The binder covered the C-terminal part of its target, a DUF4351 domain-containing protein from Lautropia. This surface combined helices rich in charged and polar side chains with a short loop and the tail of the chain. The binder was an antibody Fv, numbered here sequentially along each chain. All complexes were modelled, and every outcome is a prediction from those models rather than a measurement.

Target: MGAFTQRWLEQGRQEGIRQGVQQGILQGRESGREEGIQLGEERGRQEGIQLGAERTQRRILAKLLVSRFGPLDTVTEQRLQQASLEQMDRWTDQALTAQRLDEVFRLQ

Starting design: VH: EVQLQQSGAELVKAGASVKLSCPASGLTLTNSYVHWVKQRPEQGLEWIGRIYTKDGDTKFDPKFQGKATITADTSSNTAYLQLSSLTSEDTAVYYCARFGGGSKAYWGQGTTLTVSS VL: DIQMTQSSSSFSVSLGDRVTITCKATEDVGVLLAWYQQKPGSAPRLLISGASKLETGVPSRFSGSGSGKDYTLSITSLQTEDVATYYCQQEHNPPYTFGGGTKLEIK

Predicted complex (target, then binder):
């Protein structure tokens, strides 16, 4: 078995190592990209659900307030735009029984 | 008849804790804001905090953060104020009051707390 | 925190007087302002909410006015039963602070 055969075996080993390293790098980059896309999509989906819920609750509360108390003034519109979902839920509960618009917002 | 029938007078040693009760009759405390107000002898009114009974959310004056705890038990139709680490500064009348949109404001008669050394 | 200032801690008054009690907030409270009457040994009694809305059973000689930071309680033709301490409370943002009180005393 001559020096030529050992050289071919070593070349095969070196080529296998080179291909294995390159494959590992590519898979690592693709795996990291896939994880980043999945995390970004999940965050975007949850943020969209939250914003949609807030927008829907704000619209319902505005309709309820207009129905009971007439057109909203600028101060009330600003309150609705700045409110959290929890705050709008509490205002909705008060708006069901309030006799005046100010009673919806007082002492919360 | 609607009433907030606050618990009776309390005499408690400094350093202890006390839990004052505000049971309601003739109205339900569900979906209500229950507030607590302090009044020291011959002094003004101080807002302590409130609870929204639907979700248990509380708000406090910063002066009472760590001093006061407000809870409610809707099954017994009662709100509570707990005061910890009592000092002579806590000697006061404590009022509970229930508010809600469109509803009358209902005040309890007050509970006198005396803190002894 | 919103601070509430009642400029006078007491007034000496006569029966039949027109009495004006003022309350000033450090921030605009959007007419979310209440007035209370308190007599010794009793819980506060709500007189006015929404700055100007008289509560049921409160005599019409009481009135409230104001907006923004400045609010007023007026009593026309003062009666003996009006001798009490009067507090304002802002209802806009927690802590829902009271004014220091104004005590009416008969001359």
């Amino acid at each position: 078995m001559g020096a030529f055969t050992q050289r071919w075996l070593e070349q095969g080993r070196q080529e296998g190592i080179r291909q294995g390293v390159q494959q590992g790098i590519l898979q690592g980059r693709e795996s990291g990209r896939e994880e980043g896309i999945q995390l970004g999509e999940e965050r975007g989906r949850q943020e969209g659900i939250q914003l949609g819920a807030e927008r829907t609750q704000r619209r319902i509360l505005a309709k309820l307030l207009v129905s009971r108390f007439g057109p909203l003034d600028t101060v009330t519109e600003q309150r609705l735009q700045q409110a959290s979902l929890e705050q709008m839920d509490r205002w909705t509960d008060q708006a069901l029984t309030a006799q005046r618009l100010d009673e919806v917002f007082r002492l919360q | 008849e609607v009433q907030l029938q606050q618990s009776g007078a309390e005499l408690v040693k400094a350093g202890a804790s006390v839990k004052l009760s505000c049971p309601a009759s003739g109205l339900t405390l569900t979906n209500s804001y229950v507030h607590w107000v302090k009044q020291r002898p011959e002094q003004g009114l101080e807002w302590i905090g409130r609870i929204y009974t639907k979700d248990g959310d509380t708000k406090f004056d910063p002066k009472f953060q760590g001093k006061a705890t407000i809870t409610a038990d809707t099954s017994s139709n009662t709100a509570y104020l707990q005061l910890s680490s009592l000092t002579s500064e806590d000697t006061a009348v404590y009022y509970c009051a229930r508010f809600g949109g469109g509803s009358k404001a209902y005040w309890g008669q007050g509970t006198t707390l005396t803190v002894s050394s | 925190d919103i601070q509430m200032t009642q400029s006078s801690s007491s007034f000496s008054v006569s029966l039949g007087d027109r009495v004006t009690i003022t309350c000033k907030a450090t921030e605009d409270v959007g007419v979310l302002l209440a007035w209370y009457q308190q007599k010794p040994g009793s819980a506060p009694r709500l007189l006015i909410s929404g700055a100007s809305k008289l509560e049921t059973g409160v005599p019409s000689r009481f009135s409230g006015s104001g907006s923004g930071k400045d609010y007023t309680l007026s009593i026309t033709s003062l009666q003996t039963e009006d001798v009490a301490t009067y507090y304002c409370q802002q209802e806009h943002n927690p802590p829902y602070t009271f004014g220091g009180g104004t005590k009416l005393e008969i001359k």

At the start, heavy CDR-H2 faced target R90 and D93, and the light chain reached target R79, R100 and D102. The target's tail, R106, L107 and Q108, lay between the two chains.

## Mutant 1

Against the target, the heavy F99->W + G101->A + A105->Y form was predicted to perform better than the starting design, and it became the running best. In CDR-H3, heavy F99 had packed against target L107. The larger tryptophan also reached target E103 and R106 and hydrogen bonded to the R106 backbone. Heavy Y105 joined in on L107, which the alanine had not steadily touched. Heavy A101 only grazed target Q94 and T97, losing the glycine's backbone hydrogen bonds. Fuller burial of the tail may explain the gain, though no substitution was isolated.

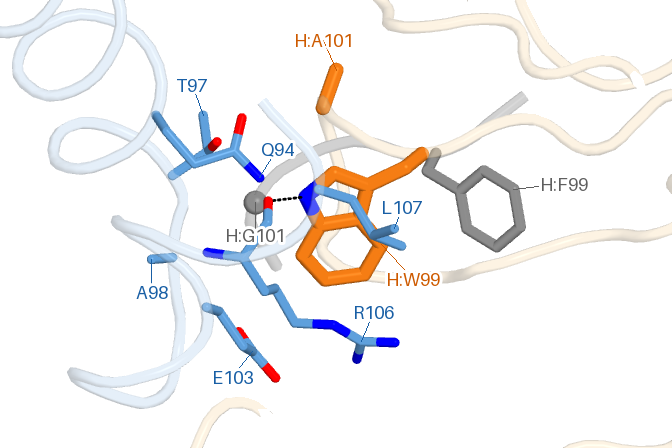
Heavy F99->W and G101->A near target Q94, T97, E103, R106 and L107, with old side chains gray, new ones orange and target residues blue. Dashes in these pictures mark polar contacts in a single prediction; only those that persist from model to model count as bonds in the text.

## Mutant 2

Under heavy G100->S + light L32->Y + light G50->K, predicted affinity went down sharply, and the model could not place the binder reliably. Light L32 had rested against target R79, D102, F105 and R106. Heavy G100 had skimmed target Q94, and light G50 target R100 and D102. Side chains replacing these glycines may have crowded the interface.

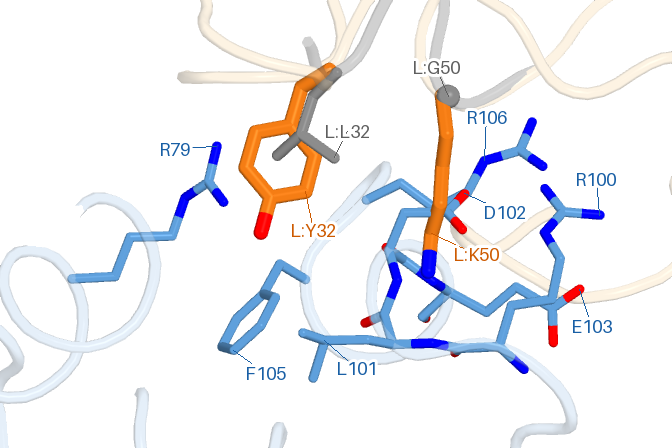
Light L32->Y and G50->K, laid onto the earlier pose, near target R79, R100, D102, F105 and R106.

## Mutant 3

Heavy R50->L + light S49->D, compared with the running best, produced far looser predicted binding, with no dependable pose. Heavy R50 had hydrogen bonded to the target Q108 backbone, which a leucine side chain cannot do. Light S49, in the framework, had hydrogen bonded to target R100. Aspartate might suit that arginine, but its effect could not be separated.

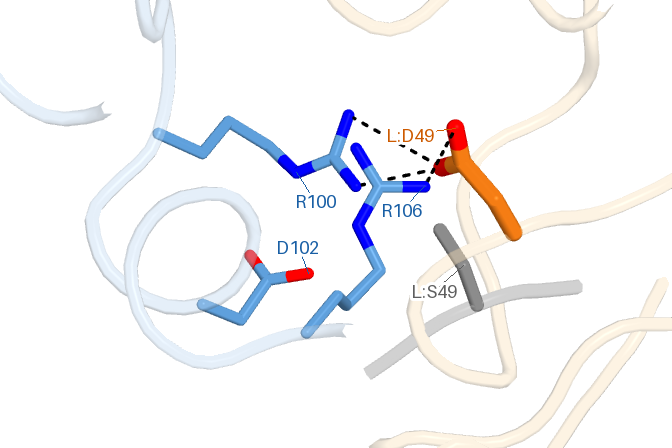
Light S49->D near target R100, D102 and R106.

## Mutant 4

The heavy Y33->F + heavy Y105->N + light G30->A variant's predicted engagement with the target faded greatly, leaving its placement uncertain. Phenylalanine lacked the hydroxyl of heavy Y33, which had hydrogen bonded to target Q108. Asparagine removed the heavy Y105 ring from target L107. Light G30 had made a backbone hydrogen bond to target R79. Any of these changes could have mattered.

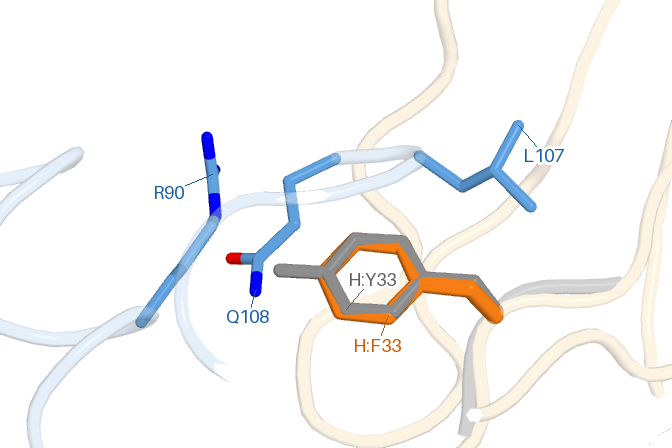
Heavy Y33->F, laid onto the earlier pose, near target R90, L107 and Q108.

## Mutant 5

Due to light V29->I + E91->L, the modelled interaction was severely undermined, and no trustworthy pose emerged. Light V29 had hardly touched target R79. Light E91, in CDR-L3, had packed against target R106 and L107, with a salt bridge to R106 and a backbone hydrogen bond to L107. Losing that charge pair seemed the likelier cause.

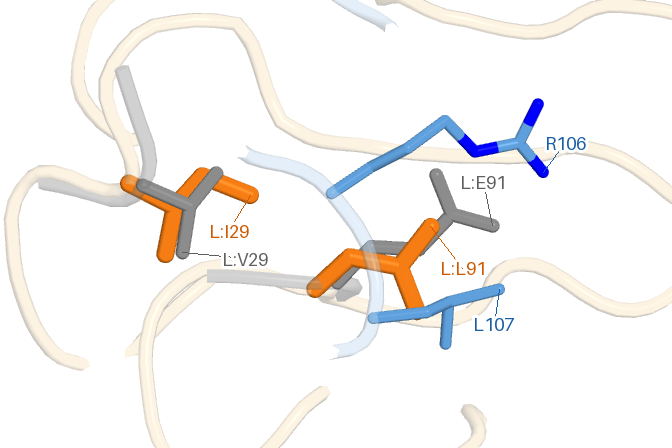
Light E91->L and V29->I, laid onto the earlier pose, with target R106 and L107.

## Mutant 6

With light L32->Y + H92->N in place, predicted binding was stronger than for the running best, and both were carried forward. Light Y32 kept the leucine's partners, target R79, D102, F105 and R106, now with a broad aromatic face. Light N92 hydrogen bonded to R79, which histidine had only brushed.

Heavy Y33 gained packing on target Q94, and heavy K54 a salt bridge to target D89. The hydrogen bonds from heavy W99 to R106 and light G30 to R79 were lost. Credit could not be divided, but the tyrosine alone now seemed an unlikely explanation for mutant 2.

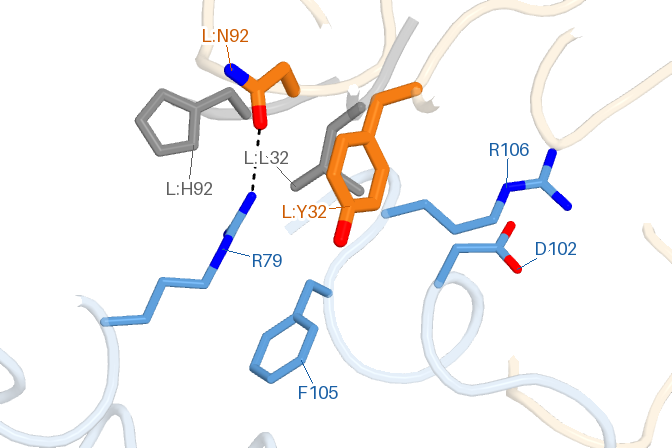
Light L32->Y and H92->N with target R79, D102, F105 and R106.

## Mutant 7

Against the target, the light V31->Q + S49->T form was predicted to perform far worse than the running best. Light Q31 lost the valine's faint contact with target D102. Light T49 kept the hydrogen bond to target R100 and added packing on target R106. These contacts did not explain the drop.

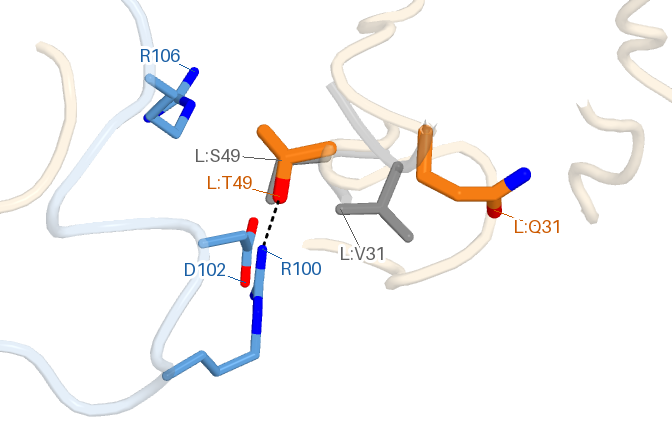
Light S49->T and V31->Q near target R100, D102 and R106.

## Mutant 8

Under light K53->D, predicted affinity held about steady, and the lysine was retained. Both side chains packed against target R100 from CDR-L2. Aspartate added a salt bridge to it but also sat near the like charge of target D102, so attraction and repulsion may have cancelled.

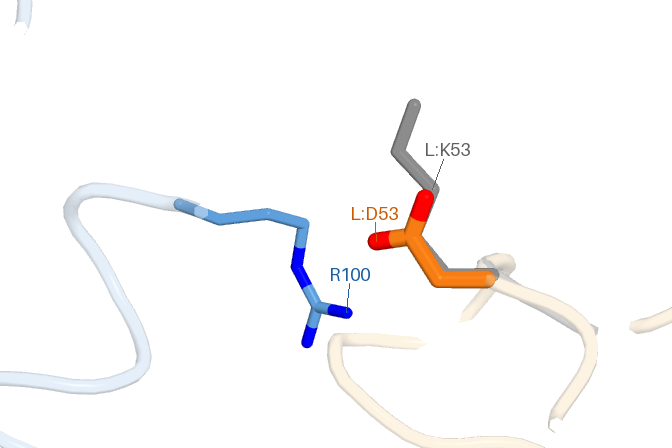
Light K53->D beside target R100.

## Mutant 9

Heavy R50->L, compared with the running best, produced much looser predicted binding and no reliable pose. This substitution therefore did the damage even without its partner from mutant 3. Although the arginine sat near the like charge of target R90, its hydrogen bond to the target Q108 backbone apparently mattered more.

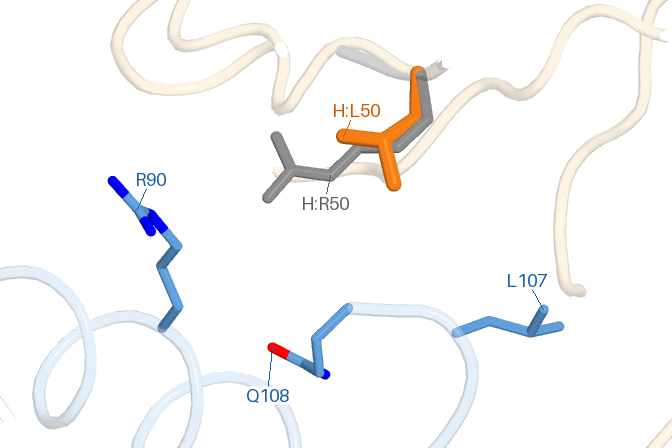
Heavy R50->L, laid onto the earlier pose, near target R90, L107 and Q108.

## Mutant 10

The heavy A101->S variant's computed engagement with the target faded steeply, and the binder found no convincing position. In the running best, heavy A101 had by now formed backbone hydrogen bonds to target Q94 and T97 and packed against target Q94, A98 and E103. This snug site had accepted glycine and alanine, but perhaps had neither room nor a partner for a hydroxyl.

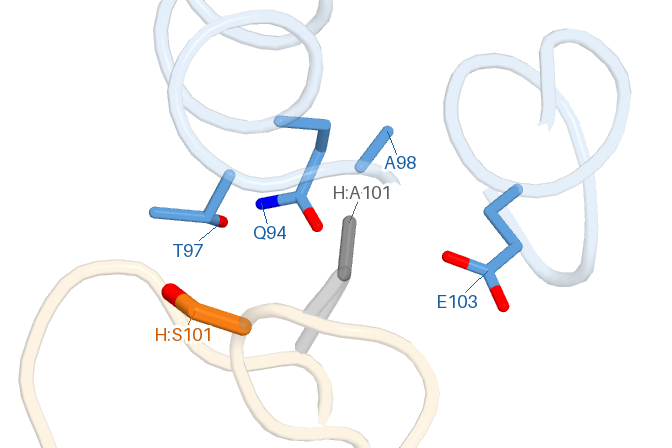
Heavy A101->S, laid onto the earlier pose, among target Q94, T97, A98 and E103.

## Mutant 11

Due to heavy T53->P, the modelled interaction was reinforced, and this mutant became the running best. Neither residue steadily touched the target. Elsewhere, heavy R50 gained packing on target Q108, heavy Y52 a hydrogen bond to target Q94, and heavy W99 one to the target E103 backbone. Light Y32 lost its packing on target R79. Proline restricts the backbone and may have held CDR-H2 in a favorable shape.

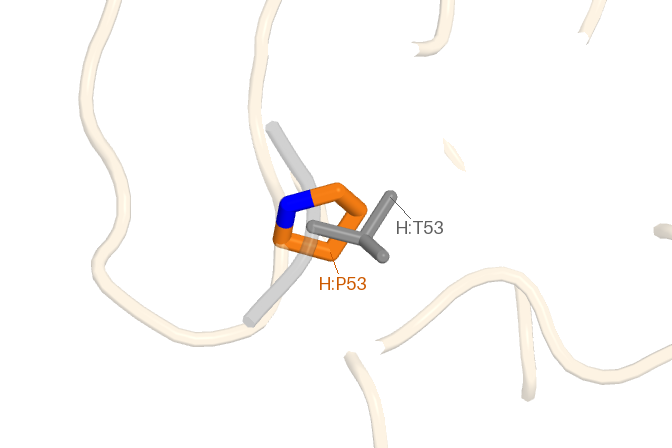
Heavy T53->P, with no target residue close enough to be drawn.

## Mutant 12

With heavy D55->P + light Y96->F in place, predicted binding was far weaker than for the running best, and the pose was unresolved. Proline removed the salt bridge from heavy D55 to target R90 and may have distorted CDR-H2. Light Y96 had packed against target L107 and Q108, and phenylalanine could not supply its hydrogen bond to the Q108 backbone.

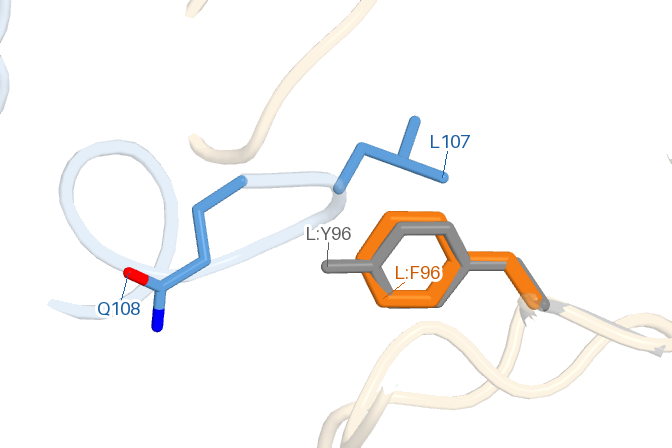
Light Y96->F, laid onto the earlier pose, beside target L107 and Q108.

## Mutant 13

Against the target, the heavy W99->F + light Y32->L form was predicted to perform far worse than the running best, with no credible placement. Both substitutions restored smaller starting residues. Heavy W99 had covered target E103, R106 and L107 and hydrogen bonded to the E103 backbone, while light Y32 had covered target D102, F105 and R106. The altered interface may have come to depend on one or both larger side chains.

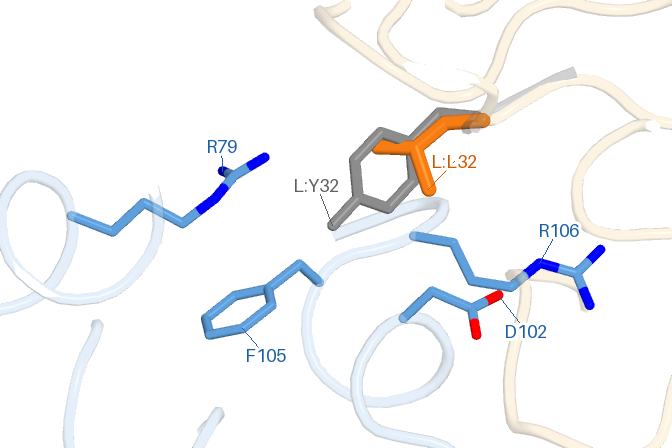
Light Y32->L, laid onto the earlier pose, near target R79, D102, F105 and R106.

## Mutant 14

Under heavy W99->S + Y105->A, predicted affinity fell a long way and the pose shifted. Both aromatic residues had packed against target L107, but serine scarcely reached it and alanine made no steady contact. Heavy H35 also lost its hydrogen bond to the L107 backbone, and heavy R50 its packing on target Q108. Removing the rings probably opened the pocket holding the tail.

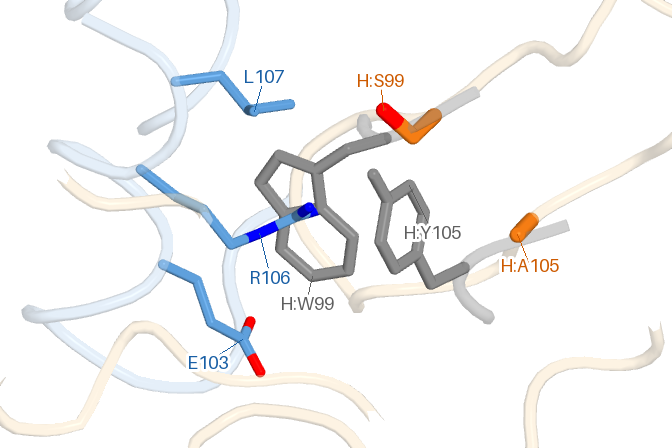
Heavy W99->S and Y105->A near target E103, R106 and L107.

## Mutant 15

Light Y32->I + Y96->N, compared with the running best, produced far looser predicted binding, without a settled pose. Light Y32 had lain against target D102, F105 and R106, and light Y96 against target L107 and Q108, hydrogen bonding to the latter's backbone. The shorter replacements probably could not span those surfaces.

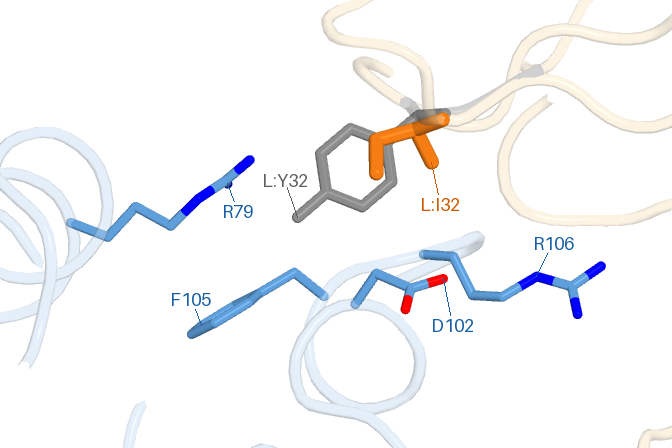
Light Y32->I, laid onto the earlier pose, near target R79, D102, F105 and R106.

## Mutant 16

The light Y32->F + G50->S variant's predicted engagement with the target faded substantially. Light F32 kept the tyrosine's packing, and light S50 hydrogen bonded to target R100 and D102, which glycine had only grazed. However, the hydrogen bonds from light S49 to R100 and heavy W99 to target E103 disappeared, as did heavy R50's packing on target Q108. Light K53 also came near the like charge of R100. The new bonds may have come at the cost of the wider fit.

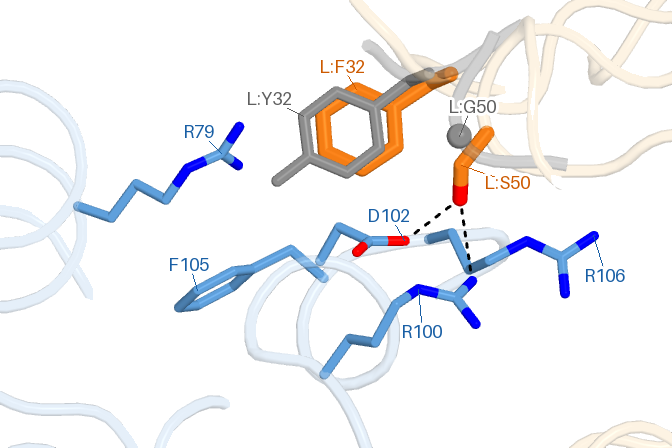
Light Y32->F and G50->S near target R100, D102, F105 and R106.

## Mutant 17

Due to heavy W99->S + A101->S, the modelled interaction was badly undermined, and no firm pose remained. One serine removed the ring lying against target E103, R106 and L107. The other put a hydroxyl where alanine had fitted against target Q94, A98 and E103, a change already sufficient for a large predicted loss in mutant 10.

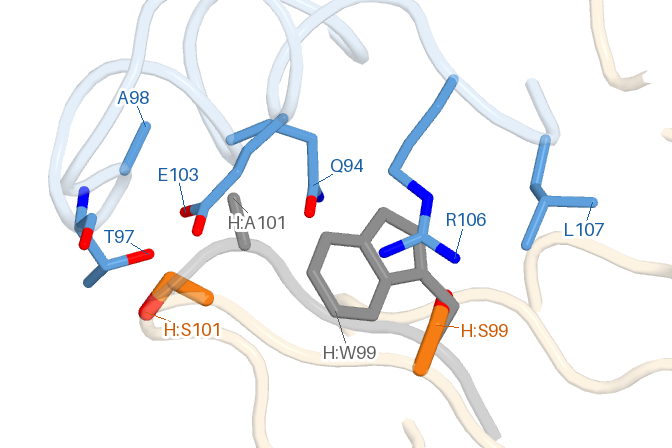
Heavy A101->S and W99->S, laid onto the earlier pose, near target Q94, A98, E103, R106 and L107.

## What the predictions favored

The best design was mutant 11, which carried heavy T53->P + F99->W + G101->A + A105->Y and light L32->Y + H92->N. It was predicted to bind far better than the start, with a confidently modelled interface.

Final design: VH: EVQLQQSGAELVKAGASVKLSCPASGLTLTNSYVHWVKQRPEQGLEWIGRIYPKDGDTKFDPKFQGKATITADTSSNTAYLQLSSLTSEDTAVYYCARWGAGSKYYWGQGTTLTVSS VL: DIQMTQSSSSFSVSLGDRVTITCKATEDVGVYLAWYQQKPGSAPRLLISGASKLETGVPSRFSGSGSGKDYTLSITSLQTEDVATYYCQQENNPPYTFGGGTKLEIK

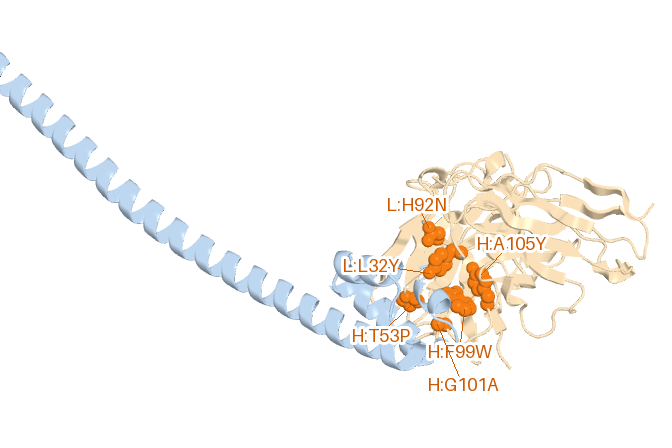
The whole final complex, with the target pale blue, the binder pale orange and side chains that differ from the start as orange spheres.

The predictions favored an aromatic enclosure for the target's tail, with heavy W99, heavy Y105 and light Y96 around L107 and light Y32 against D102, F105 and R106. They also favored polar anchors: light E91 for target R106, and heavy R50, heavy H35 and light Y96 for the tail's backbone. On the helices, the preferred design paired heavy D55 and D57 with target R90, heavy K54 with target D89 and D93, and light N92 with target R79. Alanine suited the close fit at heavy 101, and proline at heavy 53 helped without steady contact.

The clearest things to avoid were leucine at heavy 50 and serine at heavy 101, each tested alone. Shrinking the aromatics, removing tyrosine hydroxyls or interface acids, and replacing light G50 were also disfavored, though only in combinations. Reversing the charge at light 53, beside the oppositely charged target R100 and D102, brought no predicted gain.